# Shaping a minibinder against an XRE family antidote protein

A helical phenylalanine, flanked by aspartates and lying close to valine and leucine side chains, marks this site on a bacterial XRE family plasmid maintenance system antidote protein. The binder is a helical minibinder of 84 residues. All structures and binding effects here are computed, and would take experiments to confirm.

Target sequence: MNQTQVLRPATPGDVLLSQFLEPNRISQTALATYTGWTRKHVNQLCHGKVAITIDSALILAKVFGNDPDFWLDLQKKVDLWDALHSEDRRSRIDKARPFQLLAA

Starting binder: SIEEFFRSLVRAARRLGMPPSEEADVVNALFQVRRYFRAEGEERIMRELVRELQEAARAGDAERIREVARRAEAAAEEVYRRAQ

Structure prediction before any mutation:
């Protein structure tokens, strides 16, 4: 497994701000209008305080004309990194054992 | 600009049939370079990586796009480790 990733991946909010909103000069207030979200929710997404859900990914994909899996994969990558770099979560994950059908 | 290049790269990735997961990896690599390359000497390296990505995108070379993105992320990681 390639688990040597040192750098925390960009969150969907990081990418939304730097690669979608800023280049197109879209304010967070305008994005709230395009998505139907509150400005508070948009701000929380942009700052990584709430995760991208399935619904959020579908909405963003519709607004920006890309694949919803793009947004979901960004979220998955940061969530995976966070889980593997948290001592408490890593410890719980490491307690799991492989299913050993043949060894049993 | 890097922003204009990023949009062009996303369009190229779509035309090449690059999976969304791989597209996300390329975007992340560019983000990491922008995040961690702060010293004046590193700006030259960033411009070279962007140029290589532009060339690969123009050529429609998905494998080269992936290769350059991996090199970009590794370079950002090296800069980060040296700052520790």
């Amino acid at each position: 497994m390639n688990q040597t990733q040192v750098l925390r991946p960009a969150t969907p909010g990081d990418v939304l701000l730097s690669q979608f909103l800023e280049p197109n000069r879209i304010s967070q207030t305008a994005l709230a209008t395009y998505t139907g979200w509150t400005r508070k929710h948009v701000n929380q997404l942009c700052h990584g305080k709430v995760a991208i859900t399935i619904d959020s990914a579908l909405i963003l994909a519709k607004v920006f004309g890309n694949d919803p899996d793009f947004w979901l994969d960004l979220q998955k990558k940061v969530d995976l990194w966070d889980a593997l770099h948290s001592e408490d979560r890593r410890s719980r994950i490491d307690k799991a054992r492989p299913f050993q059908l043949l060894a049993a | 600009s890097i922003e204009e290049f990023f949009r062009s790269l996303v369009r190229a990735a779509r035309r090449l049939g690059m999976p969304p997961s791989e597209e996300a990896d390329v975007v992340n690599a560019l983000f990491q370079v922008r995040r961690y390359f702060r010293a004046e000497g590193e700006e030259r390296i960033m411009r070279e990586l962007v140029r290589e990505l532009q060339e690969a995108a123009r050529a429609g070379d998905a494998e080269r796009i992936r290769e350059v993105a991996r090199r970009a992320e590794a370079a950002a990681e090296e800069v980060y480790r040296r700052a520790q």

That phenylalanine is target F70. Binder helix 2 runs across it, helix 1 lies against target Q19, F20 and P23, and helix 4 meets the loop carrying target V6 and L7. Target residues are always labelled as such; all others belong to the binder. Each variant is made from, and compared with, the best design so far, called the incumbent.

## 1. P20D+A24R+V33I

If P20D+A24R+V33I is made, binding is predicted to be far poorer. In the starting design, P20 rests on target D67, D69 and F70, A24 sits against target F70 and L74, and V33 has no lasting contact. The variant cannot be placed reliably. An acid among aspartates or a bulky arginine in a hydrophobic spot could each be responsible.

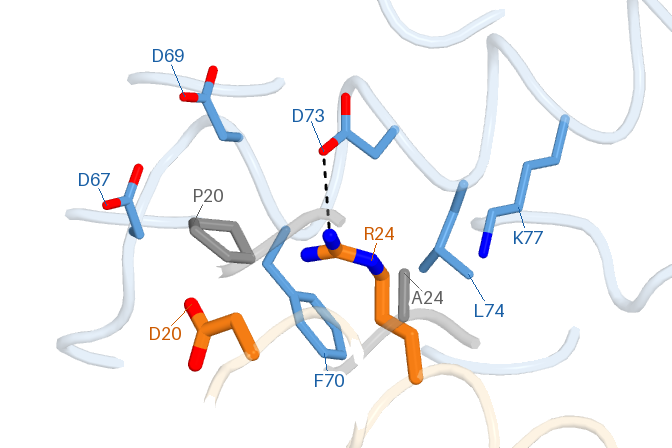
A24R and P20D beside target D67, D69, F70 and L74, with old side chains gray, new ones orange and target residues blue. Each close-up shows one of several predicted models, with close polar atoms joined by dashes; the description keeps to bonds found in a majority of the models.

## 2. E77Q

The predicted effect of E77Q on binding is unfavorable. E77 lies against target V6 and L7, whereas glutamine keeps only target L7. Reduced packing may account for this, since the removed charge has no evident partner on the target.

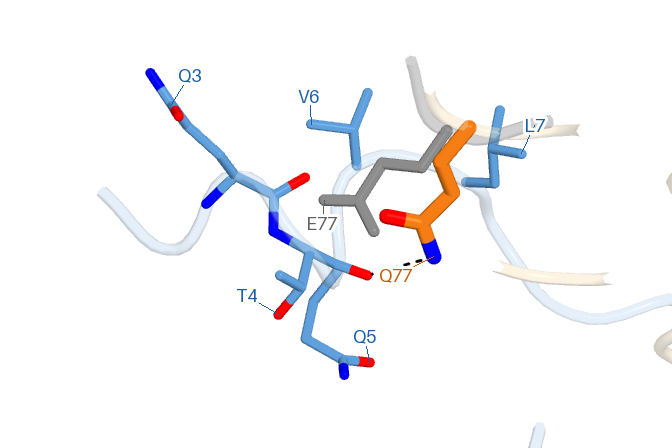
E77Q beside target Q5, V6 and L7.

## 3. F6Y+P20D+Y36F

The F6Y+P20D+Y36F variant is modelled as a much worse binder than the incumbent. Beforehand, F6 touches target Q19 and F20, P20 meets the acidic patch beside target F70, and Y36 covers target L7. No trustworthy arrangement emerges afterwards. The recurrence of P20D makes it a suspect, without isolating it.

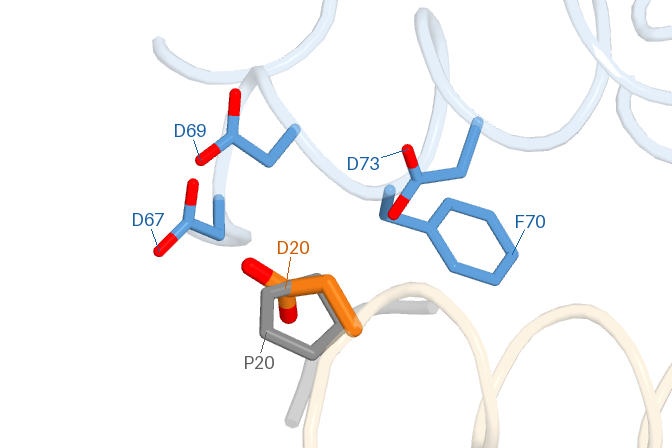
P20D among target D67, D69, F70 and D73.

## 4. V27Y

Comment on V27Y: it seems to help predicted binding. Valine touches target V15 and F70. Tyrosine keeps both, extends to target Q19 and F20, and hydrogen-bonds through its backbone to target Q19. F6 also gains target P23, while R35 loses its salt bridge to target D14. The ring probably fills a largely hydrophobic space that valine only partly occupies. This variant becomes the incumbent.

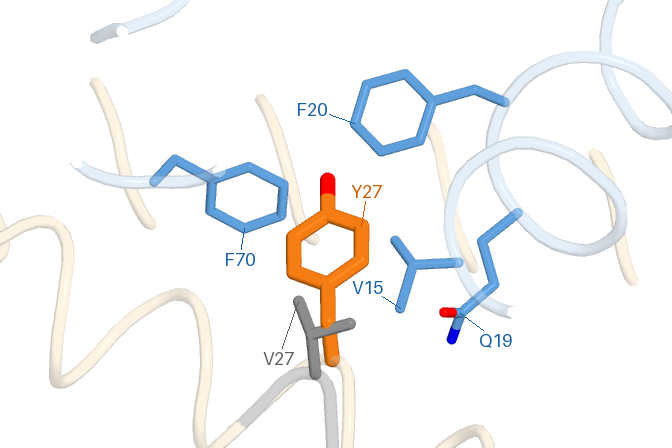
V27Y with target V15, Q19, F20 and F70.

## 5. E77F

With E77F, binding is expected to be far poorer. The incumbent's glutamate leans on target L7, and phenylalanine shifts to target V6. In helix 1, E3 loses target P23, and F6 loses target Q19 and P23. The ring may tilt the binder enough to loosen that side.

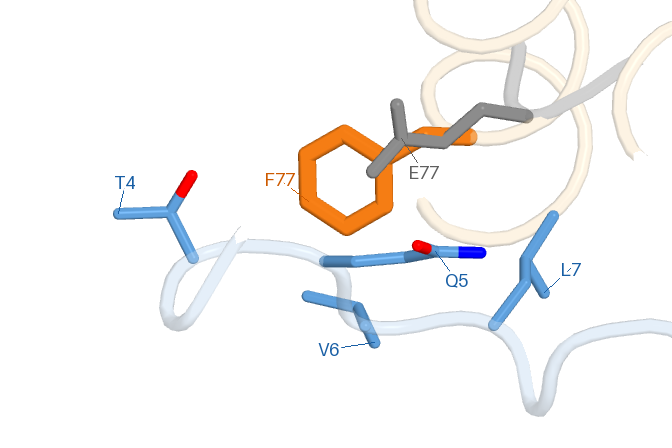
E77F near target Q5, V6 and L7.

## 6. R14K+A24G+F31I

For R14K+A24G+F31I, the computed effect on binding is unfavorable. R14 hydrogen-bonds to the backbone of target G65, but lysine only brushes target N66. Glycine gives up most of A24's contact with target F70 and L74, and generally destabilizes helices. Isoleucine retains F31's contacts with target A10 and D14 and adds target V15. Although the R35 salt bridge returns, Y27's hydrogen bond and the packing on target P23 disappear. No single mutation can be blamed.

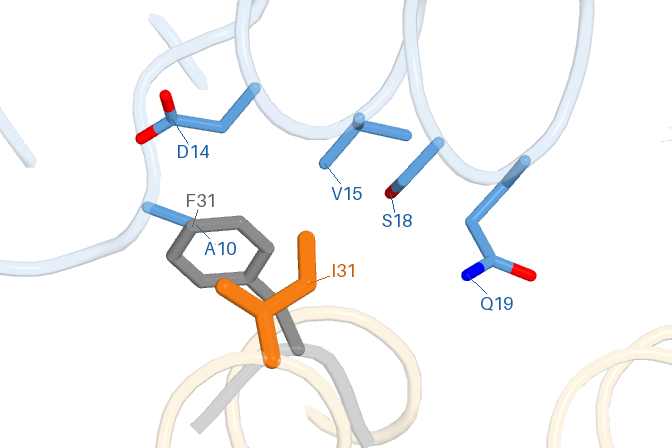
F31I with target A10, D14 and V15.

## 7. E3L+P20N+L30Y

Against this target, E3L+P20N+L30Y is predicted to bind far worse than the incumbent. It replaces E3 against target P23, P20 against the acidic patch, and L30, which grazes target Q19. The variant has no dependable placement, so contacts cannot identify the cause.

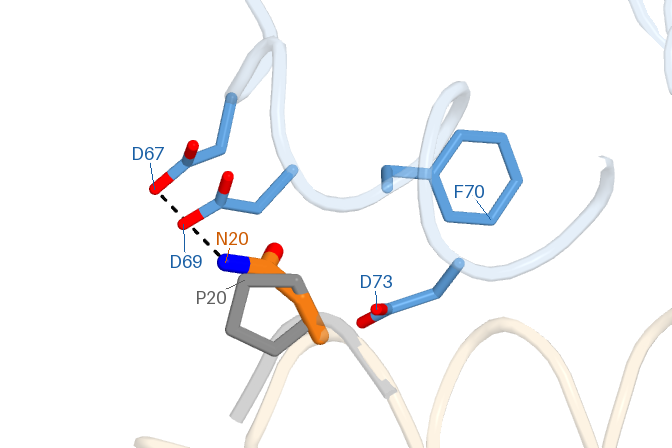
P20N among target D67, D69, F70 and D73.

## 8. Y80S

Comment on Y80S: it seems to hurt modelled binding badly. Tyrosine covers target V6 and L7, while serine scarcely reaches the leucine. F6 also leaves target P23, and Y27 loses its hydrogen bond. These nonpolar loop residues apparently need a broad surface to rest on.

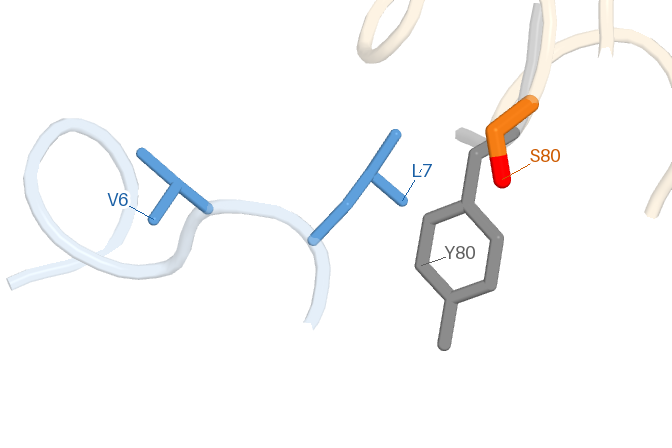
Y80S beside target V6 and L7.

## 9. R34G

If R34G is introduced, predicted binding is poorer. Arginine donates a hydrogen bond to the backbone of target S18, and glycine makes no stable contact. Helix 1 also loses contact with target Q19 and P23. Both the missing bond and a more flexible helix 2 could contribute.

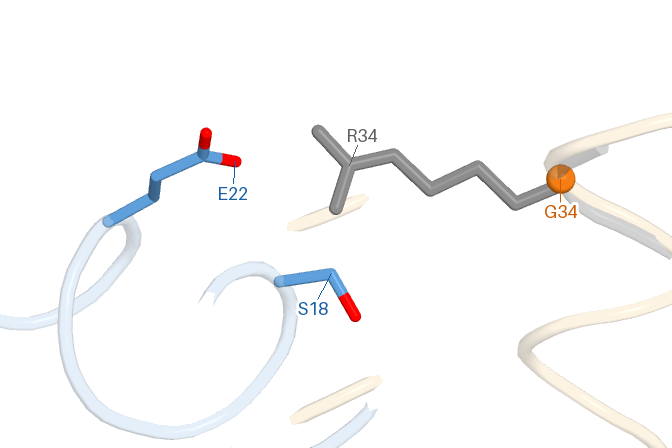
R34G near target S18 and E22.

## 10. F6L+E23D+E73K

The computed effect of F6L+E23D+E73K on binding is strongly unfavorable. In the incumbent, F6 meets target Q19 and P23, E23 lies on target F70, and E73 hydrogen-bonds to target Q5. Every contacting helix changes at once, and the resulting complex is too uncertain to separate the effects.

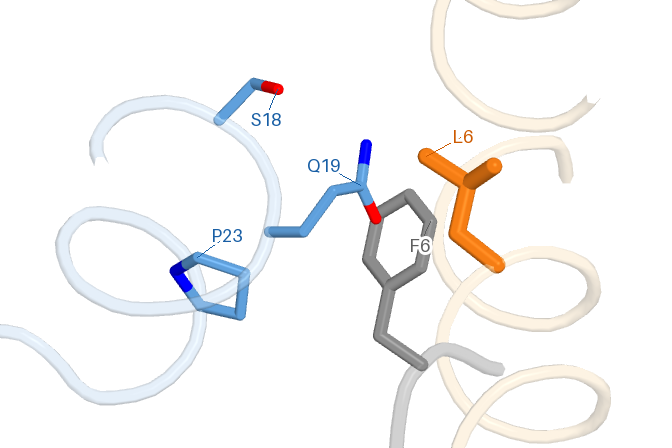
F6L with target S18, Q19 and P23.

## 11. F6Y+P20D+A62P

The F6Y+P20D+A62P variant is expected to be a far worse binder than the incumbent. Y6 keeps target Q19 but loses target P23. D20 retains proline's neighbors while bringing its negative charge close to target D67. Position 62 stays off the interface, though proline could distort helix 4. The hydrogen bonds from R14 to target G65 and from S21 to target K77 also go. Charge repulsion fits every variant containing P20D, but other mutations accompany it each time.

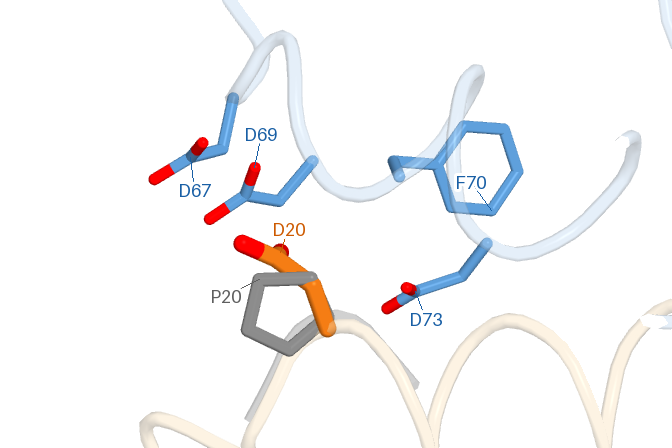
P20D alongside target D67, D69, F70 and D73.

## 12. R34Y

Comment on R34Y: it seems to hurt predicted binding greatly. Tyrosine offers no steady contact in place of arginine's bond to the target S18 backbone, and E73 loses its bond to target Q5. Together with R34G, this suggests that arginine's reach and polar tip matter more than bulk.

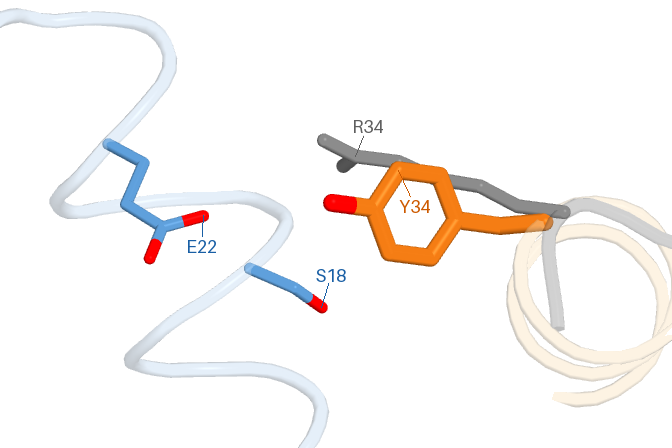
R34Y near target S18 and E22.

## 13. R14A+N28E+R81A

With R14A+N28E+R81A, binding is predicted to be much poorer. The alanines remove R14's bond to the target G65 backbone and R81's faint touch on target V6. E28 preserves asparagine's contact with target P9 and its bond to the target A10 backbone, adding some packing there. R7 gains a bond to target P23, while S21 loses one to target K77. Each mutation makes the binder more negative, which may suit this aspartate-rich site poorly.

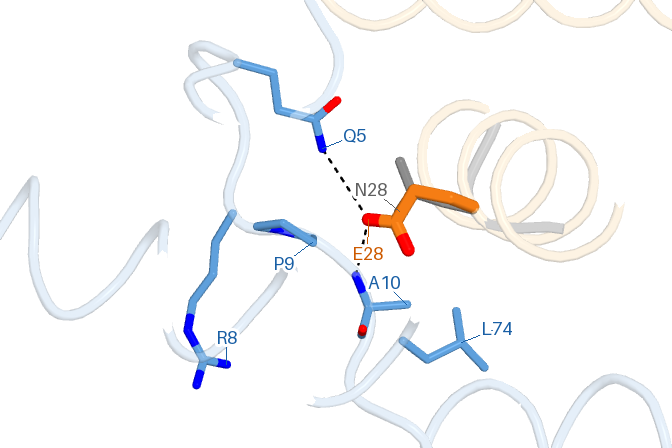
N28E with target R8, P9 and A10.

## 14. P20S

The predicted effect of P20S on binding is roughly neutral. Serine keeps target D69 and F70, gives up target D67, and hydrogen-bonds to target D73. Target K77 gains contact with A24 but loses its bond to the S21 backbone. Proline thus appears replaceable by a small, uncharged residue. The incumbent stays, with P20.

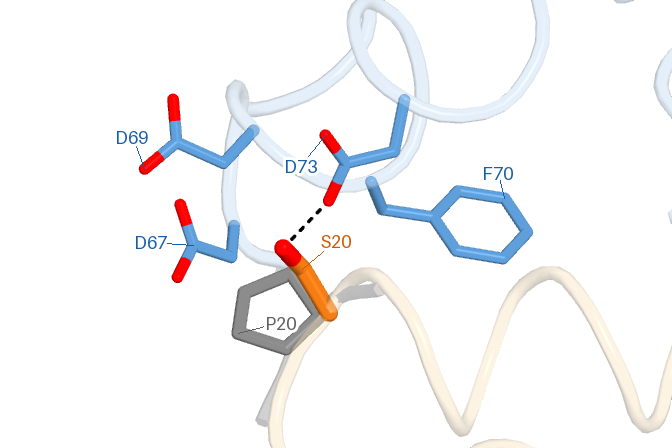
P20S among target D67, D69, F70 and D73.

## 15. E23L

The E23L variant is modelled as a better binder than the incumbent. Both side chains lie against target F70, but leucine probably suits the ring better, offering hydrocarbon without a charge that needs water. I2 picks up target P23, while an S21 bond to target K77 and N28's contact with target P9 are lost. E23L is carried forward.

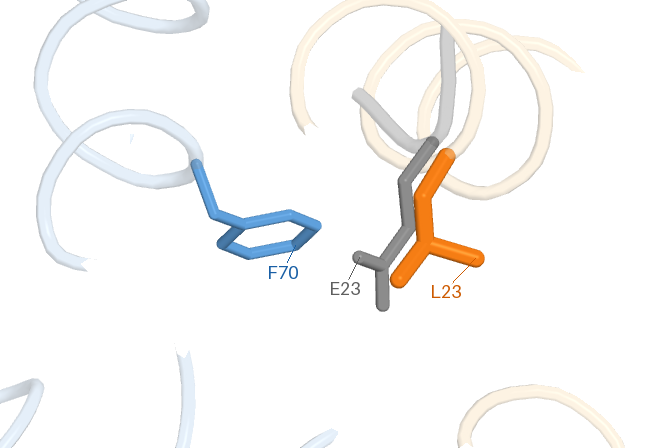
E23L beside target F70.

## 16. M18F+F31Y+A57L

Comment on M18F+F31Y+A57L: the set seems to help computed binding. Y31 rests on target A10 and D14 as phenylalanine does, and its hydroxyl may suit that polar edge. Loop position 18 and helix 3 position 57 have no steady target contact before or after. R7 now engages target P23 and N24, while I2 leaves target P23 and R34 loses a salt bridge to target E22. The contacts do not show which mutation helps, and all three join the incumbent.

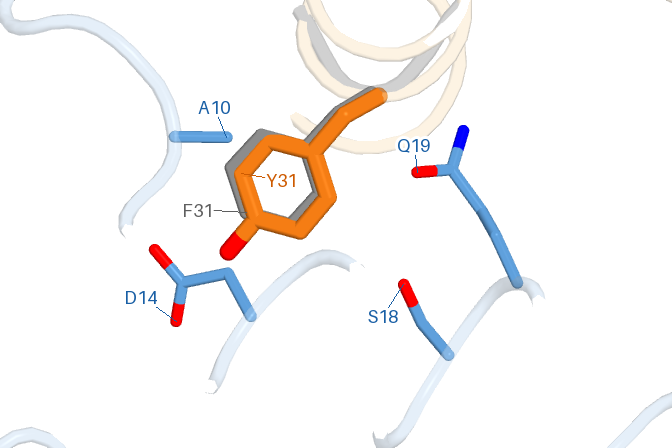
F31Y with target A10, D14, S18 and Q19.

## 17. R7Y+Y27N+Y31L

If R7Y+Y27N+Y31L is made, binding is expected to be far poorer. It removes the arginine at target P23 and N24, the ring spanning target V15, Q19, F20 and F70, and the ring on target A10 and D14. No reliable binding mode remains. Lost aromatic packing is a plausible but unisolated cause.

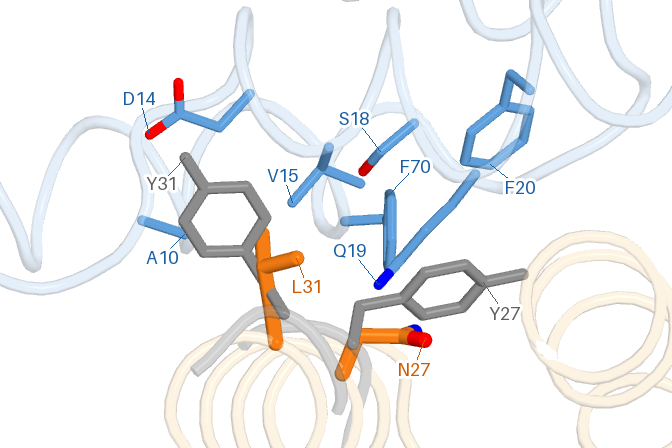
Y27N and Y31L with target A10, D14, V15, Q19, F20 and F70.

## 18. D25Q

For D25Q, the modelled effect on binding is unfavorable. Aspartate forms a salt bridge with target K77, which neutral glutamine hardly touches. Other contacts hold, so the charge pair is the likely explanation.

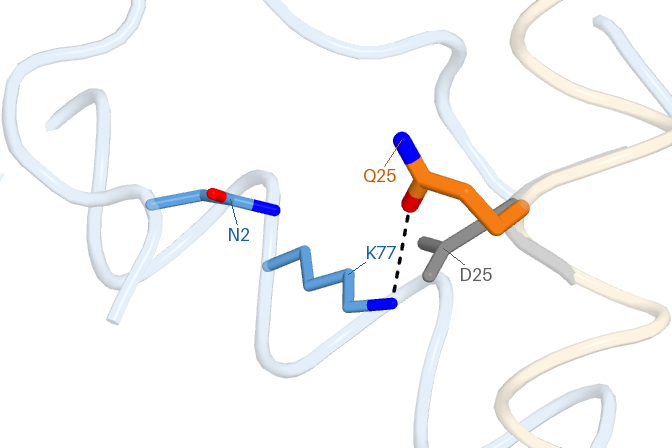
D25Q near target N2 and K77.

## 19. G17A+S21E+Y27A

The G17A+S21E+Y27A variant is predicted to bind far worse than the incumbent. Loop position 17 stays clear of the target. E21 still touches target D73 but lacks serine's hydrogen bonds to target D73 and K77. A27 keeps target V15 and F70 and the backbone bond, yet loses the ring's packing on target Q19 and F20. Elsewhere, F6 trades target P23 for target F20, V10 leaves target N66, and acidic E3 approaches target E22, which pairs with R34 again. The losses at positions 21 and 27 may both matter.

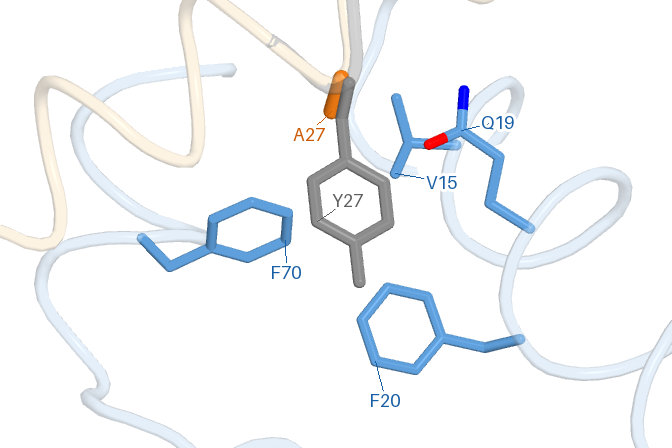
Y27A with target V15, Q19, F20 and F70.

## The resulting design

The best design is variant 16, carrying M18F+E23L+V27Y+F31Y+A57L. Its predicted binding is far better than the starting design's, and its interface is modelled with confidence.

Final binder: SIEEFFRSLVRAARRLGFPPSELADVYNALYQVRRYFRAEGEERIMRELVRELQEALRAGDAERIREVARRAEAAAEEVYRRAQ

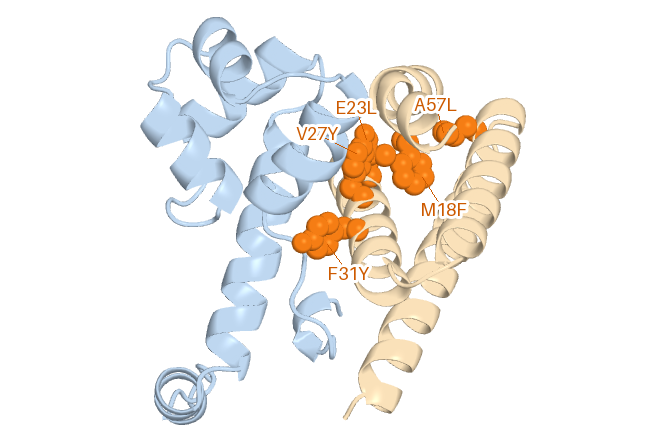
The final complex, with the target pale blue, the binder pale orange, and side chains that differ from the start as orange spheres.

## What this target wants from a binder

The predictions favor hydrophobic coverage of target F70 and its neighbors by helix 2. The clearest gains are leucine at position 23 and a tyrosine at 27 that reaches target Q19 and F20. Alanine at 24 and an aromatic residue at 31 also fit, though that evidence comes from combined mutations. On helix 4, the models prefer tyrosine at 80 and glutamate at 77 against target V6 and L7.

Around this packing, they favor aspartate at 25 to pair with target K77, and arginine at 34, although its contacts do not persist in the final model. Less directly supported are serine at 21 for target D73 and K77, phenylalanine at 6, and arginines at 7 and 14 that bond to the target backbone.

The predictions argue against shrinking the rings at 27 and 80, neutralizing position 25, or adding rings at 34 and 77. Position 20 accepts proline or serine, but an acid there, beside target D67, is probably best avoided.